Scientist: What surface does the binder cover on this HD domain-containing protein from Sulfitobacter litoralis? These are the starting sequences.

Target: MSDAQIEHYKILAFAVRFAANAHRNQDRKGGGPYILHPIRVSKMVSYHGGSDDATVAAVLHDVIEDTPYDFALIQDLFGARVGHLIGCLTNSREMEEMSSAERKEAQAIKYAGAEAEVQLIKLADQTDNLESLREAITRRNHKWVARYAQGALSVASACRPASETLYGRAKAAYEAVGQALIGAAAPGIDVS

Starting minibinder: MIDIDAVLKEAGLTKEEGKKIFKILKEIFKDFAKENNFDKEDKEYLFSVILIYFPDKLKKLLKE

Modelled complex:
Amino acid sequence: MSDAQIEHYKILAFAVRFAANAHRNQDRKGGGPYILHPIRVSKMVSYHGGSDDATVAAVLHDVIEDTPYDFALIQDLFGARVGHLIGCLTNSREMEEMSSAERKEAQAIKYAGAEAEVQLIKLADQTDNLESLREAITRRNHKWVARYAQGALSVASACRPASETLYGRAKAAYEAVGQALIGAAAPGIDVS
Amino acid sequence: MIDIDAVLKEAGLTKEEGKKIFKILKEIFKDFAKENNFDKEDKEYLFSVILIYFPDKLKKLLKE
Repeated sequence: MSDAQIEHYKILAFAVRFAANAHRNQDRKGGGPYILHPIRVSKMVSYHGGSDDATVAAVLHDVIEDTPYDFALIQDLFGARVGHLIGCLTNSREMEEMSSAERKEAQAIKYAGAEAEVQLIKLADQTDNLESLREAITRRNHKWVARYAQGALSVASACRPASETLYGRAKAAYEAVGQALIGAAAPGIDVS
Repeated sequence: MIDIDAVLKEAGLTKEEGKKIFKILKEIFKDFAKENNFDKEDKEYLFSVILIYFPDKLKKLLKE
């Protein structure tokens, strides 16, 4: 590893530590430790050409929504670019008052007009949600799963300009959820 | 505290591979961890990021 890469992973480790502490009392929903979601999102952002600041923002993207920390602290610790990206990724108070379906529709409109790195982080976020959704099929009714998947794909579609390749991954995850729902709804098809 | 077994599963690594890689990473980041007052949990978060980002590169280190 180069010296620049080592310095980036030091900063990223601080971001993970900060996010893990901020999320310390959150329930472990969705089939694993909560912190794995932001790490997987940051990996996708990095792999698909996001800047170092975008990968740090990806780790921190839920901190403001889920914890009492504010943007000024994030900017002081991680810089103005990271703070800006997180601000763009944070739902407004009005969105938090919406139904889940209304919020997804509002998000699709918001992110269609967003800058490329905001779109990239949100696209990675929705991709991970879709890929994690298959584990939720046994714990949720299938109408809820289908509705959630459609909303996630709609937001991912709005972010498609950021990465055609990552959008392809999101769409494949959406189709895999659809196949899993068909298999679960027709147990007599199971040949094992 | 991060679930190390879940991180290893995410990275596609066995427990034995994980133990060996953690030993290597502890040595590589020894001075960084000391300079930043990392406790055991802080080191586990750093190593978990590295494991998830670079599982294939880390597996190659074990063959050397």

Colleague: It covers a mostly helical patch near the target's N-terminus. Y9, L12, A13, V16 and I39 form a hydrophobic floor, bordered by the positively charged K10, R17, R40 and K43. The binder lays its third helix along that floor. All structures here are computed, and every change in binding is a prediction, not a measurement.

Scientist: With the starting design as the reference, what does E10N in the binder's first helix do?

Colleague: Predicted affinity falls. E10 lies against the target's R40 and forms a salt bridge with it. Asparagine is shorter and uncharged, so losing that pairing is a likely cause, although the design has no reliable pose to inspect.

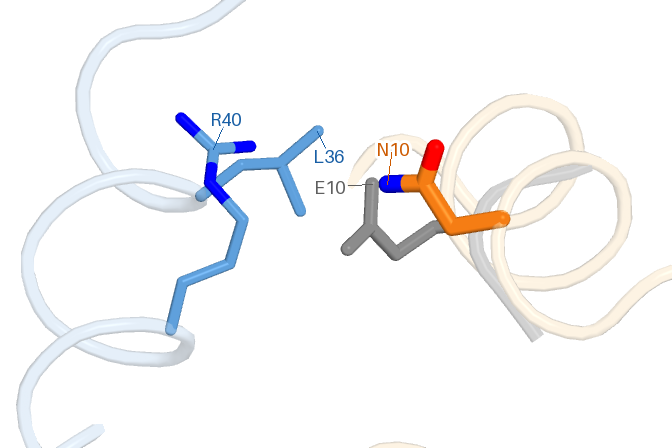
E10N near the target's L36 and R40, with the old side chain gray, the new one orange and target residues blue. Dashes in these pictures mark polar contacts in a single prediction; only those that persist from model to model count as bonds in the text.

Scientist: What about I52R, in the third helix?

Colleague: It lowers predicted affinity. I52 rests on the target's I39, and its backbone hydrogen-bonds to K43. The arginine design cannot be placed with confidence, but I suspect a long, positive side chain suits neither the hydrophobic contact nor the basic residues nearby.

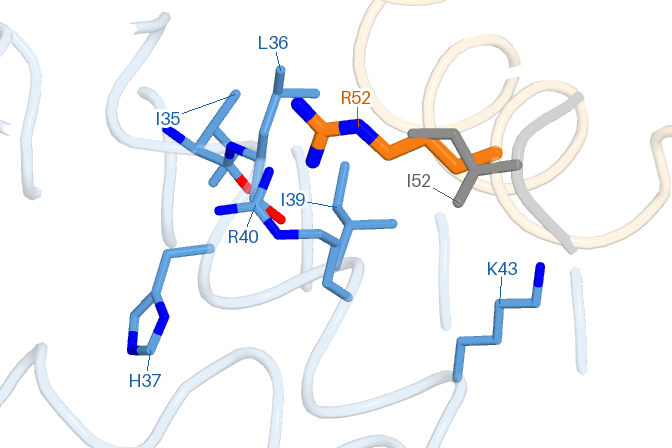
I52R laid onto the earlier design's pose, with the target's I35, L36, H37, I39, R40 and K43.

Scientist: And A6G, in the first helix?

Colleague: Predicted affinity drops. The methyl group of A6 touches the target's P33. Glycine has no side chain to offer and tends to loosen helices. Either could matter, and the modelled pose is too uncertain to separate them.

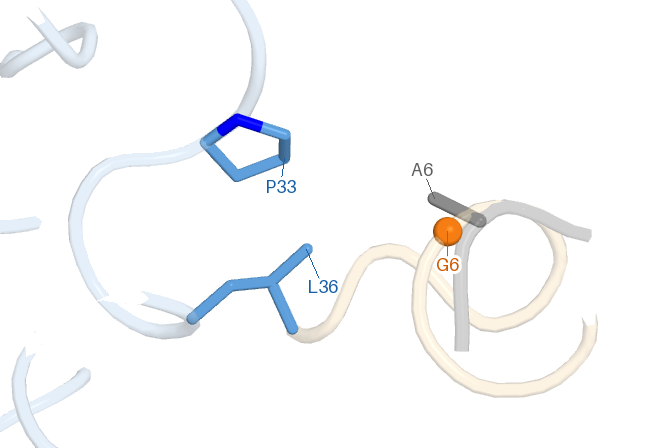
A6G beside the target's P33 and L36.

Scientist: How does L46F in the third helix fare?

Colleague: Predicted affinity rises sharply, and this design becomes the reference. Leucine touches only the target's A13, whereas phenylalanine reaches Y9 and K10 as well. Its broad ring probably fills space between the helices more completely. The neighbors adjust too: the binder's N36 and F38 now lie against K10, and V49 meets A13. Meanwhile D42 loses its packing against the target's R17, and Y53 its packing against S42.

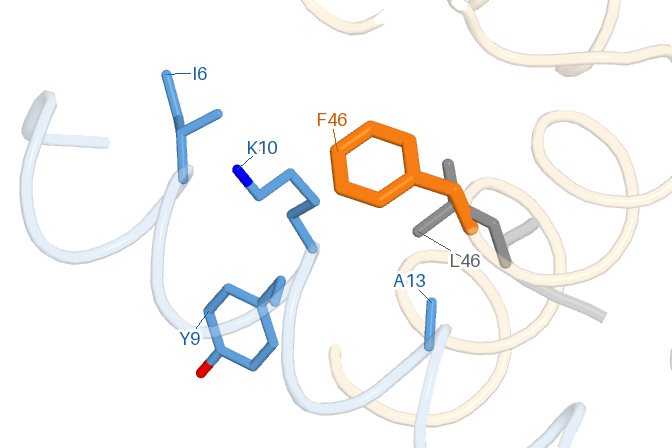
L46F among the target's I6, Y9, K10 and A13.

Scientist: With F46 carried forward, what comes of D3E near the binder's N-terminus?

Colleague: Predicted affinity is about the same, so the reference stays. Both acidic residues touch the target's P33 from this loop, and the extra length of glutamate finds no new partner.

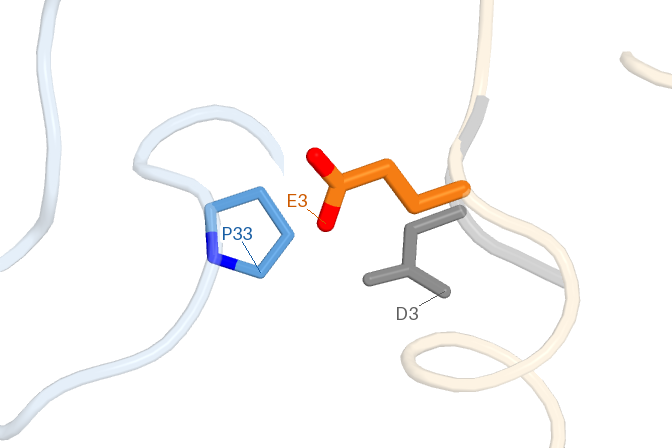
D3E next to the target's P33.

Scientist: What does A6S do?

Colleague: It leaves predicted affinity essentially level. Serine keeps alanine's contact with the target's P33. Taken with the glycine result, that suggests a small side chain serves here, polar or not, while having none is costly. The two replacements are compared with different references, though.

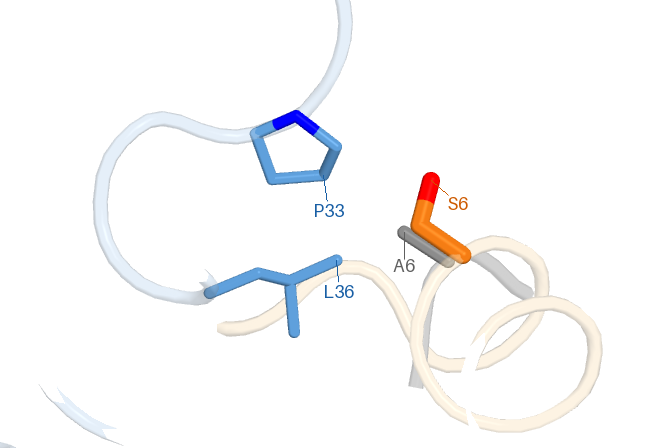
A6S beside the target's P33 and L36.

Scientist: How about Y45A, in the third helix?

Colleague: Predicted affinity falls. Y45 spreads across the target's V16, R17 and A20. Alanine touches A13 and R17 but no longer reaches V16 or A20, so it probably leaves hydrophobic surface uncovered that the ring buries.

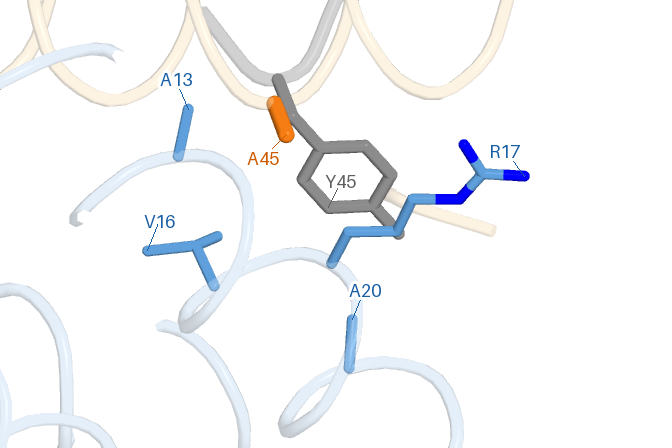
Y45A facing the target's A13, V16, R17 and A20.

Scientist: What happens with N36H in the second helix?

Colleague: There is no real change in predicted affinity. Asparagine and histidine each lie against the target's K10 and hydrogen-bond to it. Both can accept a hydrogen bond from lysine, which may make them interchangeable here. The reference keeps N36.

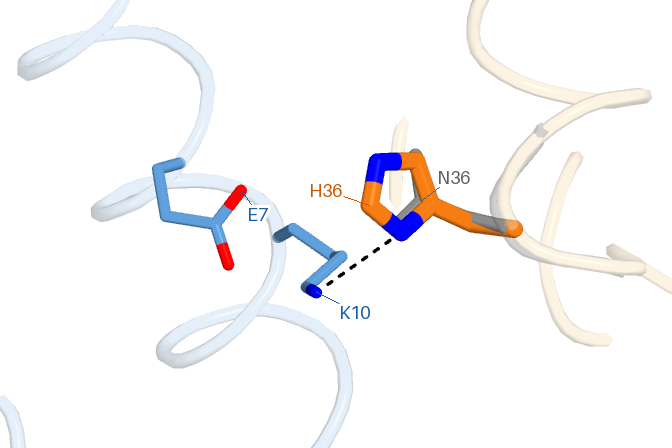
N36H near the target's E7 and K10.

Scientist: And F54E, in the loop after the third helix?

Colleague: Predicted affinity rises, making this the new reference. Phenylalanine simply leans on the target's Y9. Glutamate keeps that contact and adds hydrogen bonds to Q5 and Y9, although a backbone hydrogen bond between the binder's Y53 and the target's Y47 disappears. I infer that this edge of the site rewards a side chain able to reach those polar groups.

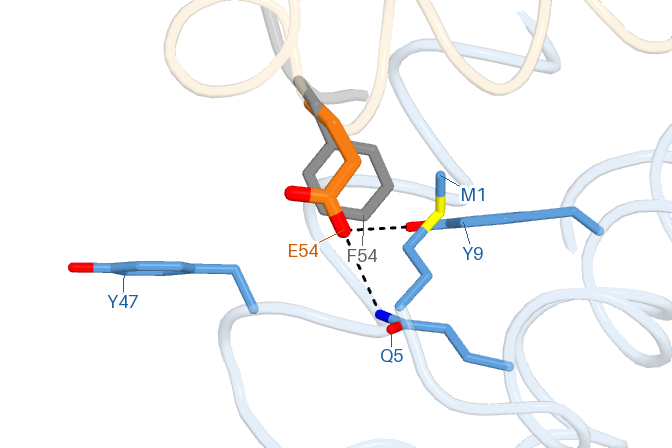
F54E with the target's M1, Q5, Y9 and Y47.

Scientist: The reference now carries L46F/F54E. What does Y53H do to it?

Colleague: Predicted affinity holds roughly steady, and Y53 stays. Both rings sit against the target's Y9, L12, S42 and K43 and hydrogen-bond to S42. Histidine gives up tyrosine's bonds to the backbone of S42 and K43, but the backbone bond to Y47 returns, and the binder's F29 touches the target's M1. Those gains and losses may cancel.

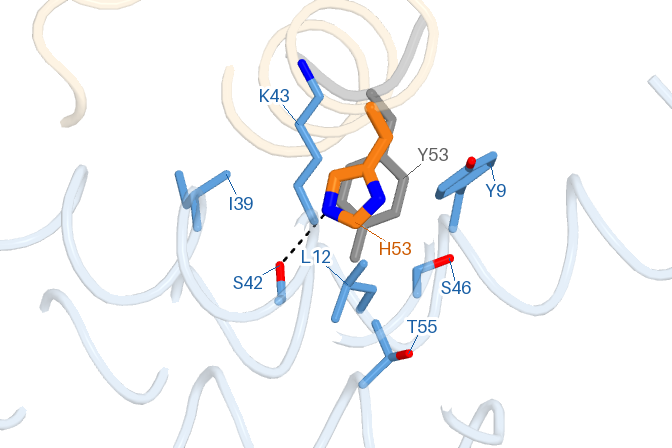
Y53H among the target's Y9, L12, I39, S42, K43, S46 and T55.

Scientist: What about E44Q, in the third helix?

Colleague: Predicted affinity hardly moves. Neither glutamate nor glutamine makes a lasting contact with the target from here, so removing the charge has little to disturb at the interface.

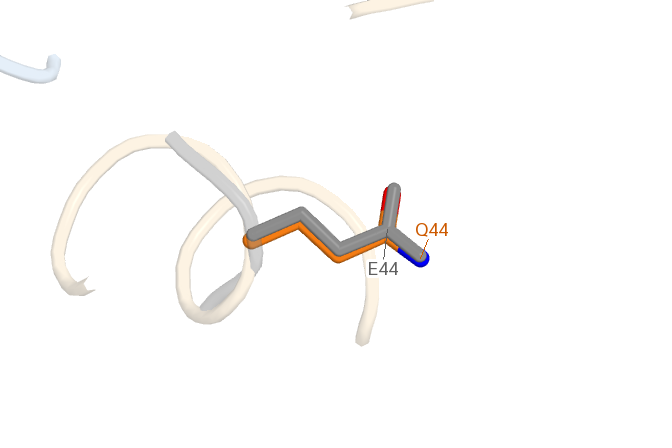
E44Q, with no target residue close enough to be drawn.

Scientist: And I50V, further along that helix?

Colleague: The design is on a par with the reference in predicted affinity. Valine is one carbon smaller but still meets the target's Y9, and both it and the binder's F29 now touch M1. Those added contacts bring no evident benefit, so I50 remains.

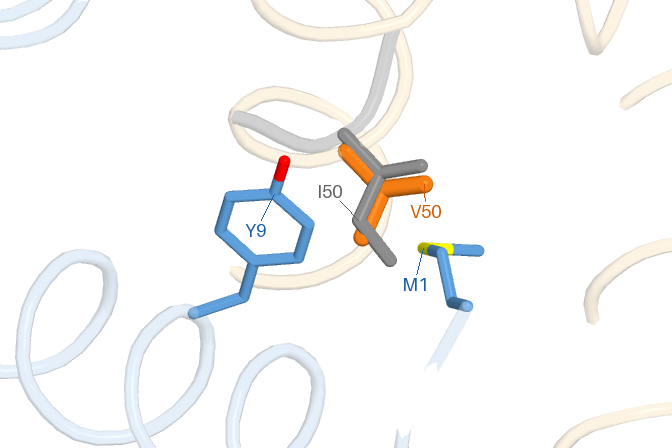
I50V beside the target's M1 and Y9.

Scientist: How does E54W turn out?

Colleague: Predicted affinity goes down. Tryptophan still lies against the target's Y9 and hydrogen-bonds to it, but the bond to Q5 is gone. Phenylalanine lacks that bond too, so glutamate's advantage over both rings may come from reaching Q5. Its negative charge could also help on this basic surface.

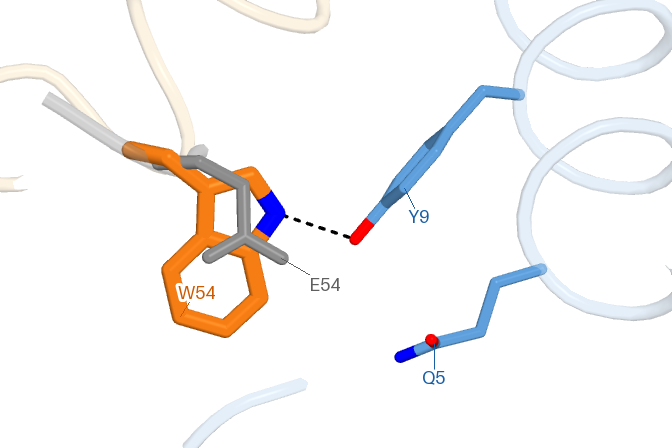
E54W near the target's Q5 and Y9.

Scientist: What is the effect of E41I, early in the third helix?

Colleague: Predicted affinity is largely unchanged, and the reference keeps E41. Glutamate forms a salt bridge with the target's R17, while isoleucine only rests against it. The binder's D39 and D42 also pair with R17 in the reference, which may explain why this bridge is dispensable.

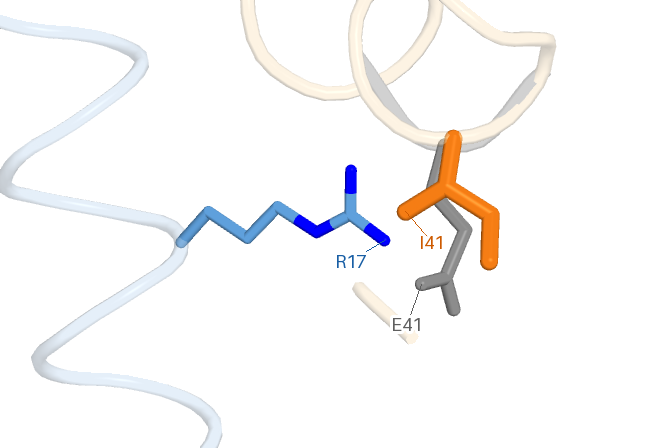
E41I next to the target's R17.

Scientist: What does I52R do on the current reference?

Colleague: Predicted affinity falls steeply. Isoleucine still provides the contact with the target's I39 and the backbone bond to K43, and arginine again leaves the pose in doubt. A positive charge close to R40 and K43 remains a plausible cause, and F46 and E54 do not make up for the replacement.

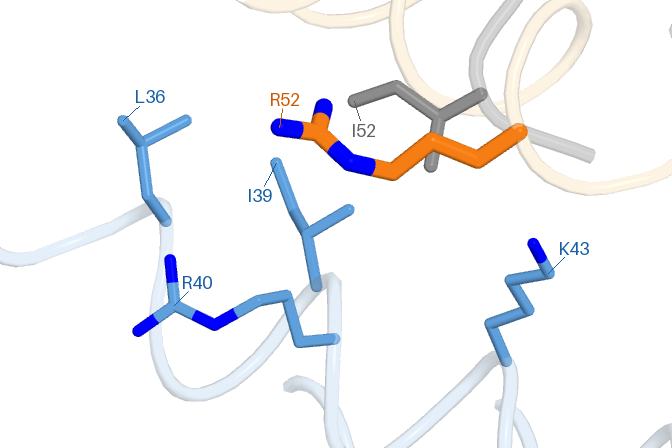
I52R with the target's L36, I39, R40 and K43.

Scientist: Which design is best overall?

Colleague: The one carrying L46F/F54E. Its predicted affinity is far above that of the start, and its interface is modelled with confidence.

Final minibinder: MIDIDAVLKEAGLTKEEGKKIFKILKEIFKDFAKENNFDKEDKEYFFSVILIYEPDKLKKLLKE

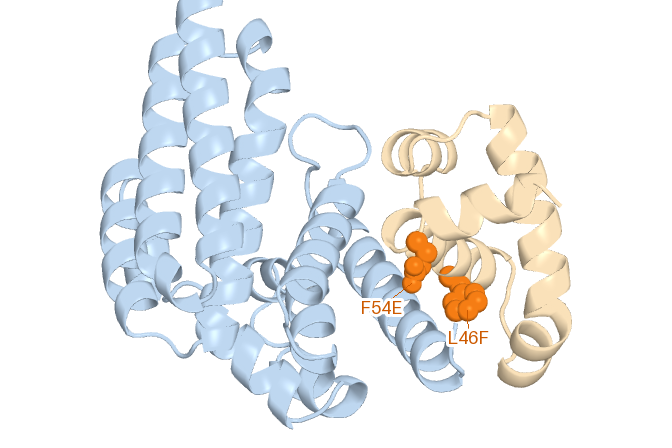
The final complex, with the target pale blue, the binder pale orange and the side chains that differ from the start as orange spheres.

Scientist: So what does this target want from a binder?

Colleague: The predictions favor a helix that covers the hydrophobic floor with large side chains. That means phenylalanine at binder position 46 against the target's Y9, K10 and A13, tyrosine at 45 over V16 and A20, and isoleucine at 52 on I39. At 53, either tyrosine or histidine supplies a ring that hydrogen-bonds to S42.

Around the edge, they favor glutamate at binder position 10 for the target's R40, glutamate at 54 for Q5 and Y9, and a small side chain at 6 for P33. Binder positions 3, 36, 41, 44 and 50 tolerate the replacements tried. The choices to avoid, by these predictions, are glycine at 6, asparagine at 10, alanine at 45, a large aromatic ring at 54 and especially arginine at 52.